The target is a bacterial DUF5675 domain-containing protein.

Target sequence: MSWNFIHVVRRTFQSDDNWGEMFIQNTQGQWEKLCFTYELPWDTFSSGPHTGKSKNNHSRVKIGDYNVKPRADGPKGWRLELQNTGHRSNIQIHRAHKSMFIQGCMLPVSFNNLSTNALNKGDPLIQIQSTTLMTKIKNRYDLLKTGKTGDATLTISATLPAKVNIPGANKYA

Starting minibinder: MSEEELFKFADKIPQVMDDTLKYARKHGYEKAKEFLREKVEELKEKYGLTDEQFSFILNDLLEILQEVYEAQ

Folding the sequences together gives this model.
């Protein structure tokens, strides 16, 4: 059993930095826009046992549904770790922080117009805001978990450039 | 203020929220709002936040407090 918690809609597919929108469930079972996300671009191995699959430490994860489990150990603090990510490991939703390289994780951020350099340098304001967003996510998780069984879920989807006249032509990653 | 001080402020946000929720259980929601405002004001002065940064952060934390209270 699982329960809906977070839905990330990817908005960009760029070669260096990418942003999306994060929605979170409320106590009435509705989706609320919470913030934006920052992620690395999609990139794949060109050789080796994982040819064609997303590149460890350098790529966002593929679109799909993931169970998530909380972790609170270590300097990252409370965060959500994606389960069943195949050859990828330690993929998390965690706060932006100067000492934490993204490496395929999803970082909640307050604006989608932040420069790549400001985010990568770990601008203190960005880290303050991102930590506050993770605090909001944690407290919402604690509220919604009451009376639920199984894991919270994260859905990652993409909005592809749609043909004006043809619905349903979607592409993931 | 130095960037190092602002990082220290960021690390305190989860604890400030936990302390506020504990305070609310003992003293009620209205007093917990006052407690939270006072704590964020102390940190604003200590770490040199602008009025805009203070308001944004305080409003986010107040939303958490209200949500927890209303879910009881």
């Amino acid at each position: 059993m699982s329960w809906n918690f977070i839905h990330v809609v990817r908005r960009t597919f760029q070669s260096d930095d990418n942003w999306g929108e994060m929605f979170i469930q409320n106590t009435q079972g509705q989706w609320e826009k919470l913030c934006f996300t920052y992620e690395l671009p999609w990139d794949t191995f060109s050789s080796g046992p994982h040819t064609g699959k997303s590149k460890n430490n350098h790529s966002r994860v593929k679109i799909g549904d993931y169970n998530v489990k909380p972790r609170a150990d270590g300097p990252k603090g409370w965060r959500l770790e994606l389960q069943n990510t195949g050859h990828r490991s330690n993929i998390q939703i965690h706060r932006a922080h100067k000492s934490m390289f993204i490496q395929g994780c999803m970082l909640p951020v307050s604006f989608n117009n932040l420069s790549t350099n400001a985010l990568n340098k770990g601008d203190p304001l960005i880290q303050i805001q991102s930590t506050t967003l993770m605090t909001k996510i944690k407290n919402r998780y604690d509220l919604l978990k009451t009376g639920k069984t199984g894991d919270a879920t994260l859905t990652i989807s993409a909005t592809l450039p749609a043909k004006v006249n043809i619905p349903g032509a979607n592409k993931y990653a | 203020m130095s960037e190092e001080e602002l990082f220290k402020f960021a690390d305190k946000i989860p604890q400030v929220m936990d302390d506020t929720l504990k305070y609310a259980r003992k003293h009620g929601y209205e007093k917990a709002k006052e407690f939270l405002r006072e704590k964020v004001e102390e940190l604003k002065e200590k770490y040199g936040l602008t009025d805009e940064q203070f308001s944004f952060i305080l409003n986010d934390l107040l939303e958490i407090l209200q949500e927890v209270y209303e879910a009881q």

All structures and outcomes here are computed predictions, and none has been tested experimentally.

## Mutant 1: Asp11 and Glu67

Does changing the binder's Asp11 to Gln and Glu67 to Ala improve recognition of the target? No, predicted recognition worsens sharply. Asp11 forms a salt bridge with target Arg95, and Glu67 forms one with Arg140 while touching Leu143. Without these acids, no reliable pose emerges. Lost charge pairing is a plausible cause, though either mutation could be responsible.

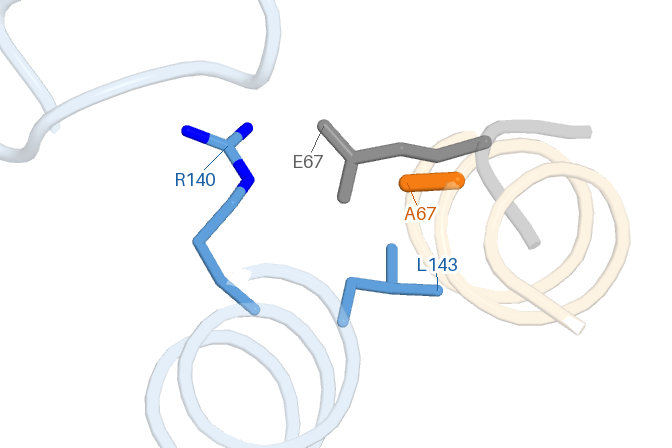
Glu67 to Ala, laid onto the earlier pose near Arg140 and Leu143, with the old side chain gray, the new one orange and target residues blue. Only one of the repeated predictions is pictured each time, with dashes for its possible hydrogen bonds; some don't hold up in repeat predictions, and the text doesn't count them.

## Mutant 2: Leu61

If you tried Leu61 to Ala in the binder, what would you anticipate? A steep decline in predicted binding. Leu61 only grazes target Thr132, so its contacts don't explain why the mutant cannot be placed confidently. It may support the binder's own fold.

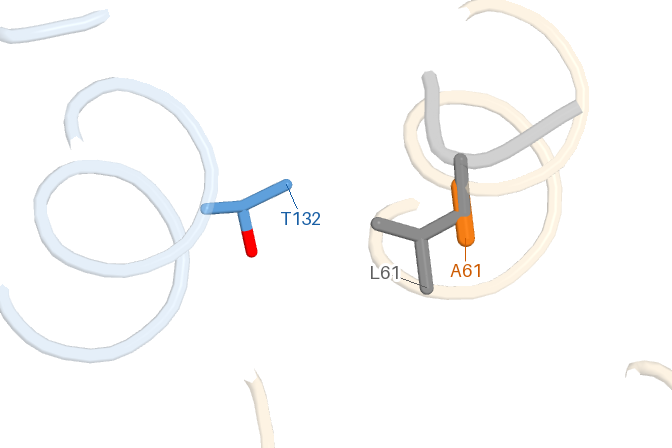
Leu61 to Ala beside target Thr132.

## Mutant 3: Ile64

What is the expected outcome of Ile64 to His, relative to the running best? Binding is likely much impaired. Ile64, on the binder's third helix, nestles against target Thr135, Lys136 and Asn139. Histidine leaves the pose uncertain, perhaps because a flat, polar ring fits poorly where a branched hydrocarbon sat.

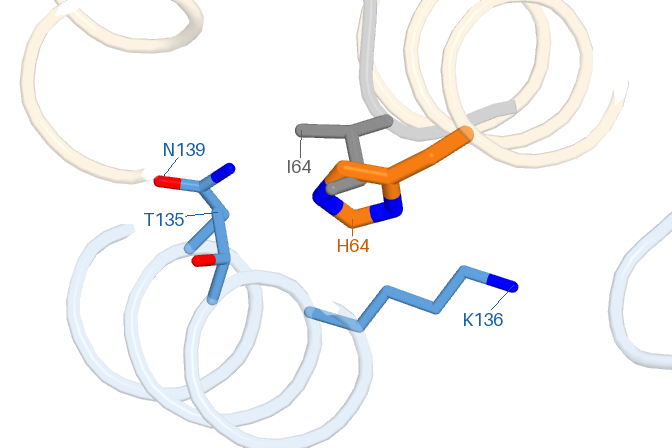
Ile64 to His among target Thr135, Lys136 and Asn139.

## Mutant 4: Phe7 and Gln53

Do Phe7 to Ala and Gln53 to Glu improve recognition? No, predicted recognition worsens. Phe7, on the binder's first helix, lies against target Lys98, Gly122, Pro124 and Gln127, whereas alanine just brushes His97. Position 53 trades a faint touch on target Leu125 for contact with Ile128, but binder Ala10 and Ile13 both lose Ile128. A new salt bridge from binder Glu3 to target Lys98 apparently cannot compensate.

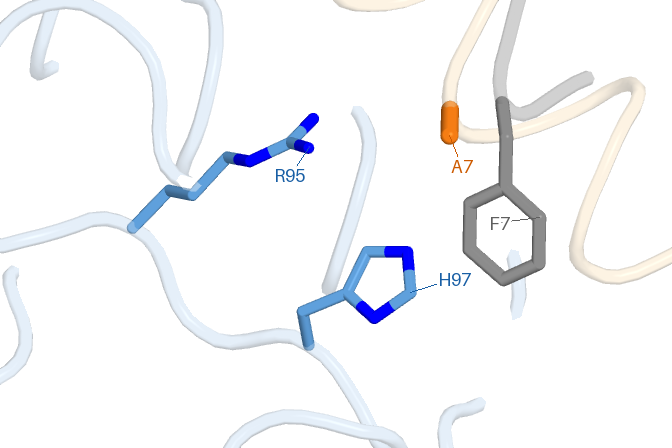
Phe7 to Ala near target Arg95 and His97, with the old binder laid onto the new pose.

## Mutant 5: Ile13

What would you anticipate from Ile13 to Lys? A large drop in predicted binding. Ile13 rests on target Ile128, and with lysine the model finds no convincing arrangement. A charge is probably unwelcome against this hydrophobic surface.

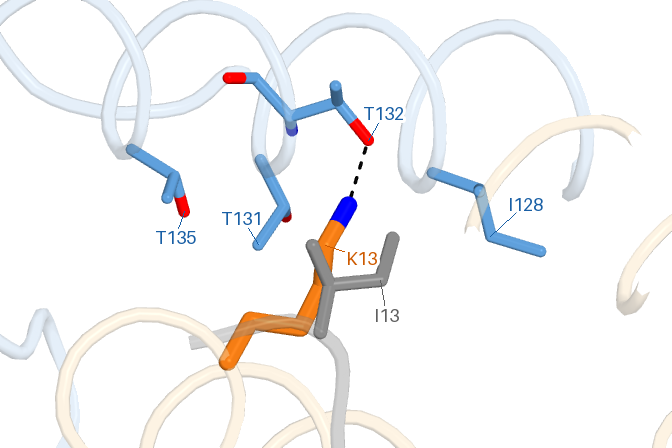
Ile13 to Lys near target Ile128, Thr131, Thr132 and Thr135.

## Mutant 6: Phe56 and Ile64

How should Phe56 to Lys with Ile64 to Asn compare with the running best? Binding is likely far weaker. Phe56 leans on target Gln129, and Ile64 on Thr135, Lys136 and Asn139. Making both polar leaves no dependable pose, plausibly through lost hydrophobic packing, though their effects cannot be separated.

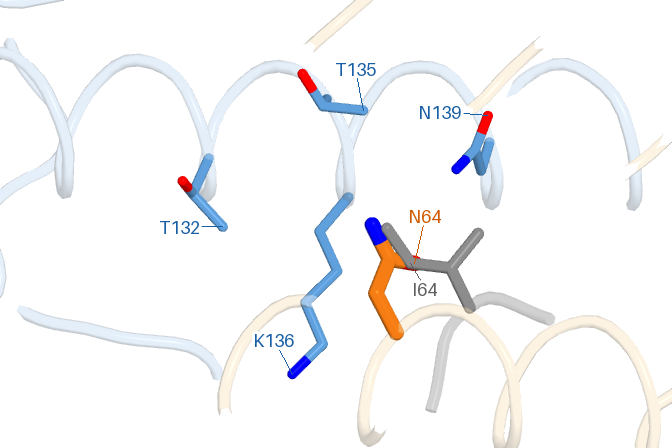
Ile64 to Asn near target Thr132, Thr135, Lys136 and Asn139.

## Mutant 7: Phe7 and Gln53

Do Phe7 to Val and Gln53 to Phe improve recognition? No, predicted recognition is about the same. Valine gives up the ring's contacts and meets target His97, while Phe53 settles against Leu125, which glutamine hardly reached. Binder Ile13 also loses target Ile128. A gain at one position may offset a loss at the other. The starting design remains the running best.

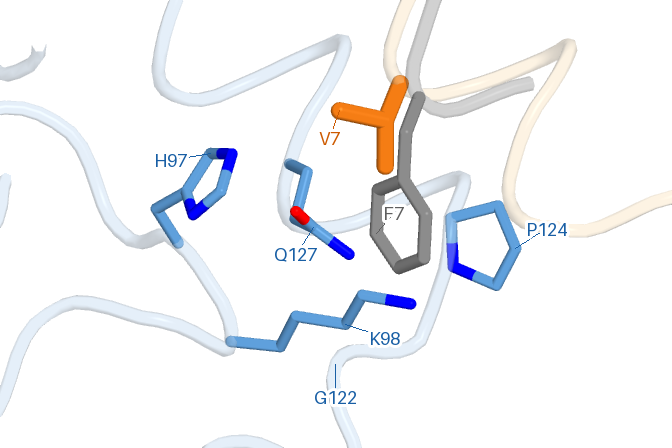
Phe7 to Val near target His97, Lys98, Gly122, Pro124 and Gln127.

## Mutant 8: Ile64

If you tried Ile64 to Glu, what would you anticipate? A severe decline in predicted binding. Target Lys136 might seem a natural partner for an acid, yet no trustworthy complex forms. Isoleucine's snug fit against that lysine and its neighbors seems to matter more than a possible charge pair.

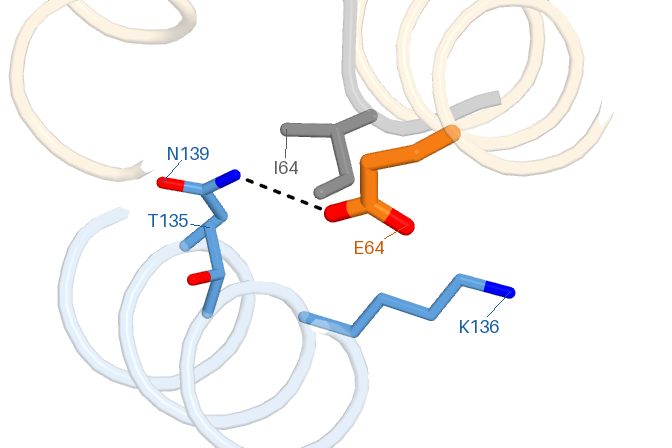
Ile64 to Glu among target Thr135, Lys136 and Asn139.

## Mutant 9: Phe7

What is the expected outcome of Phe7 to Asn? Binding is likely greatly impaired, with no clear pose. A small polar amide probably cannot replace the ring's broad contact with target Lys98, Gly122, Pro124 and Gln127. This mutation comes alone, so it shows that position 7 matters in itself.

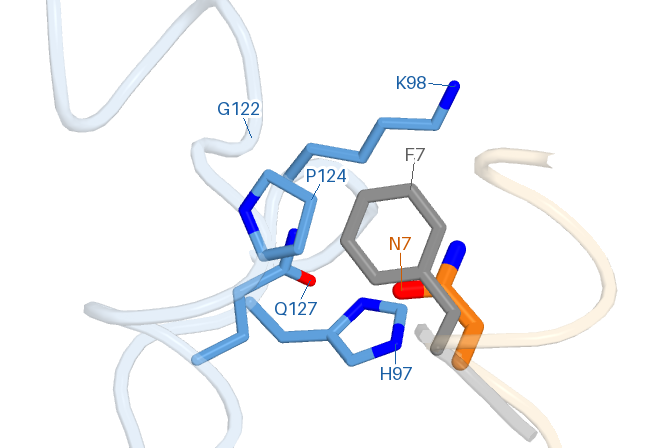
Phe7 to Asn near target His97, Lys98, Gly122, Pro124 and Gln127.

## Mutant 10: Ile57

Does Ile57 to Leu improve recognition? No, predicted recognition worsens. Isoleucine presses against target Ile128, while leucine only skims Thr132. The pose shifts: binder Leu6 also loses Ile128, and Phe7 leaves target Lys98 for His97 and Met100. The two side chains are the same size, so branching appears to matter.

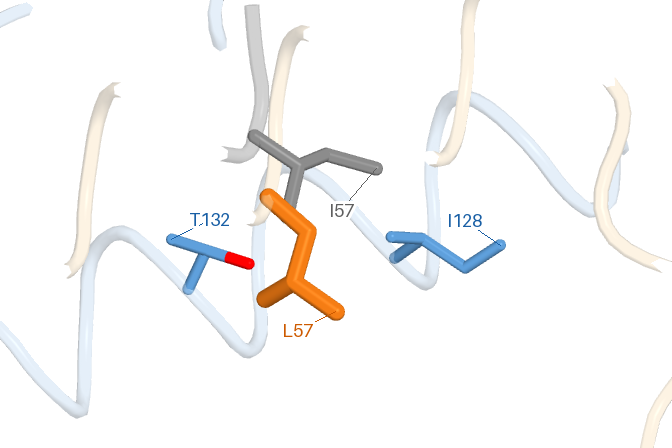
Ile57 to Leu beside target Ile128 and Thr132.

## Mutant 11: Glu52 and Asp60

What would you anticipate from Glu52 to Arg with Asp60 to Val? A large improvement in predicted binding. Glu52 has no lasting target contact, but arginine's long side chain reaches Leu125. Val60 gives up aspartate's salt bridge to target Lys136, keeps touching Thr132 and Lys136, and adds Tyr172. The pose shifts, bringing binder Phe7 against target Pro75, His97 and Met100.

Added nonpolar contact may outweigh the lost bridge, though neither mutation can be credited alone. Both are carried forward in the new running best.

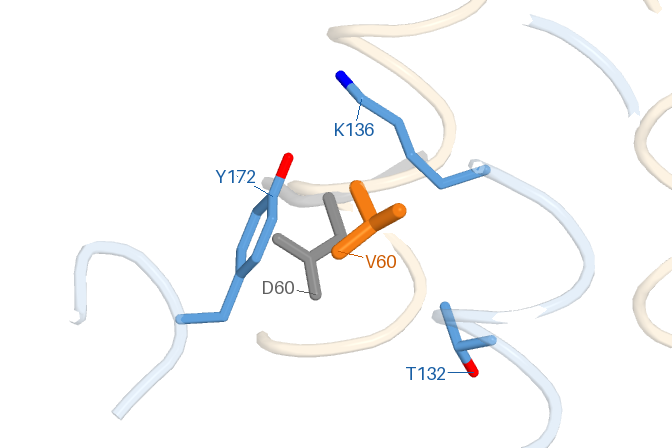
Asp60 to Val among target Thr132, Lys136 and Tyr172.

## Mutant 12: Phe7 and Glu67

How should Phe7 to Val with Glu67 to Lys compare with the new running best? Binding is likely much weaker, and the pose becomes uncertain. Glu67 now pairs with target Lys136 and Arg140, which would probably repel a lysine. Valine was tolerated earlier, but alongside Phe53 and before the pose shifted, so losing the ring from target Pro75, His97 and Met100 may also hurt.

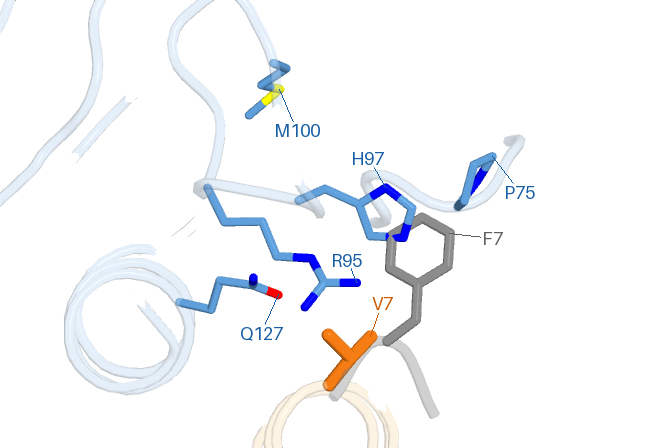
Phe7 to Val near target Pro75, Arg95, His97, Met100 and Gln127.

## Mutant 13: Ile64

Does Ile64 to Met improve recognition? No, predicted recognition falls steeply. Methionine is hydrophobic, yet it too gives no credible pose. Taken with histidine and glutamate, this suggests that target Thr135, Lys136 and Asn139 favor isoleucine's compact, branched shape.

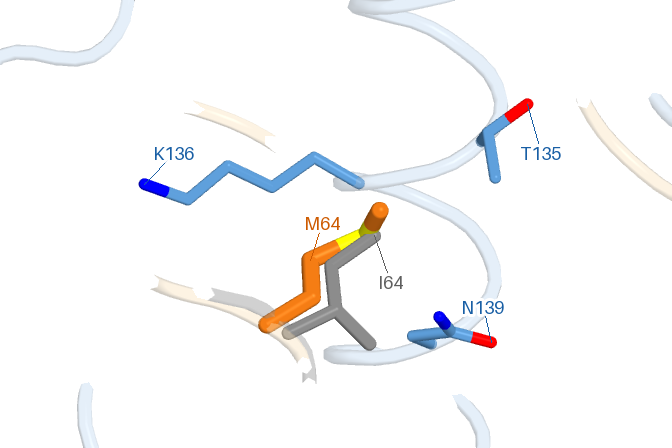
Ile64 to Met among target Thr135, Lys136 and Asn139.

## Mutant 14: Asp18 and Glu67

If you tried Asp18 to Ile with Glu67 to Val, what would you anticipate? A major decline in predicted binding. Asp18 pairs with target Lys138, and Glu67 with Lys136 and Arg140. Hydrocarbon side chains cannot make these salt bridges, which may be why the binder finds no settled position.

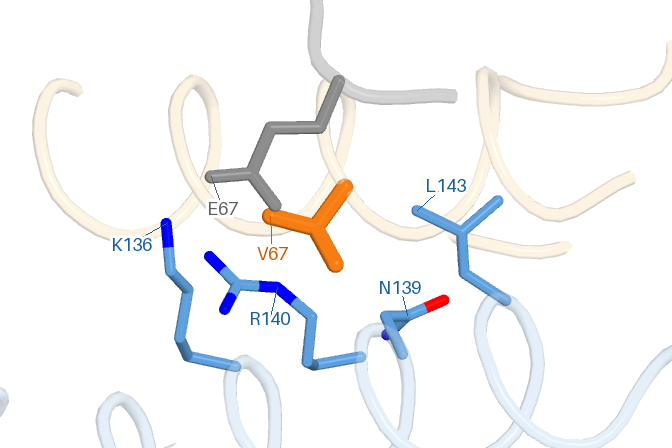
Glu67 to Val, laid onto the earlier pose near target Lys136, Asn139, Arg140 and Leu143.

## Mutant 15: Phe7 and Phe56

What is the expected outcome of Phe7 to Leu with Phe56 to Asn? Binding is likely badly impaired. Leu7 keeps target His97 but loses Pro75 and Met100. Phe56 spans target Ser110, Gln129, Thr132, Leu133 and Tyr172, while asparagine holds none steadily. Binder Arg52 also slips off target Leu125. Smaller side chains apparently leave gaps where the rings sat.

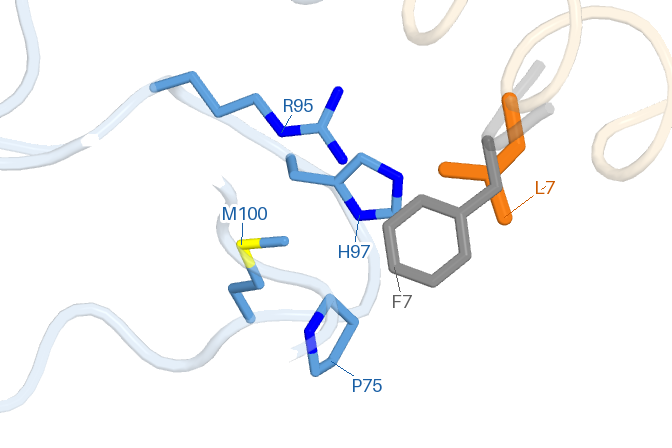
Phe7 to Leu near target Pro75, Arg95, His97 and Met100.

## Mutant 16: Ala10

Does Ala10 to Gln improve recognition? Yes, predicted recognition improves. Alanine simply touches target Thr131. Glutamine keeps that contact, adds a hydrogen bond to the threonine and reaches Gln127. Its amide seems well suited to these polar neighbors, and Gln10 joins the running best.

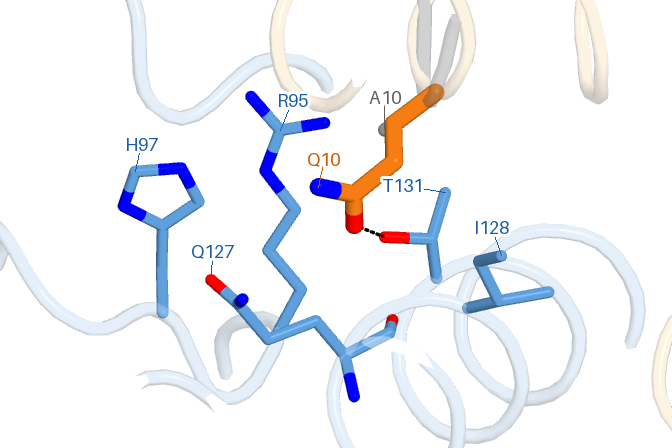
Ala10 to Gln near target Arg95, His97, Gln127, Ile128 and Thr131.

## Mutant 17: Leu21 and Glu63

What would you anticipate from Leu21 to Ala with Glu63 to Asp? Essentially no change in predicted binding. Position 21 loses only a glancing contact with target Asn139. The shorter Asp63 loses salt bridges to target Lys136 and Lys171 but still touches and hydrogen-bonds to Tyr172, so those bridges appear dispensable here. Neither mutation is kept.

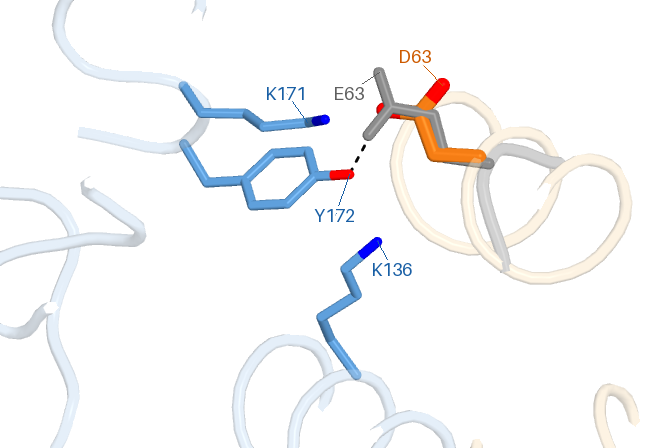
Glu63 to Asp near target Lys136, Lys171 and Tyr172.

## What this target wants

The best design overall is mutant 16, carrying Ala10 to Gln, Glu52 to Arg and Asp60 to Val. It is predicted to bind far better than the starting design, with a confidently modelled interface.

Final sequence: MSEEELFKFQDKIPQVMDDTLKYARKHGYEKAKEFLREKVEELKEKYGLTDRQFSFILNVLLEILQEVYEAQ

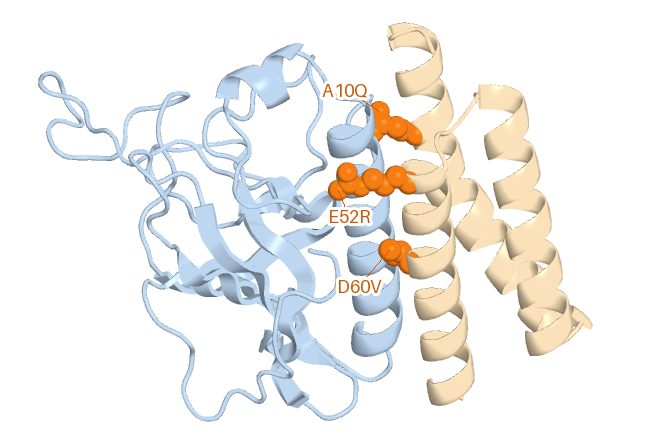
The final complex, with the target pale blue, the binder pale orange and side chains that differ from the start as orange spheres.

The predictions favor closely fitted hydrophobic side chains along the binder's first and third helices. Phe7 covers target Pro75, His97 and Met100, and Phe56 lies against Gln129, Thr132, Leu133 and Tyr172. Isoleucine suits positions 13, 57 and 64, against target Thr131, Ile128 and the patch around Thr135, respectively. Leu61 is worth keeping despite its slight contact.

They also favor glutamine at binder position 10 to hydrogen-bond with target Thr131, and Arg52 together with Val60 to meet target Leu125 and Tyr172. Acids at binder positions 11, 18 and 67 complement the target's Arg95, Lys138, Lys136 and Arg140, although they were only ever changed alongside other residues.

The changes to avoid, by these predictions, are stripping away those acids, putting charged or small polar side chains at the hydrophobic anchors, and assuming that leucine or methionine can stand in for isoleucine.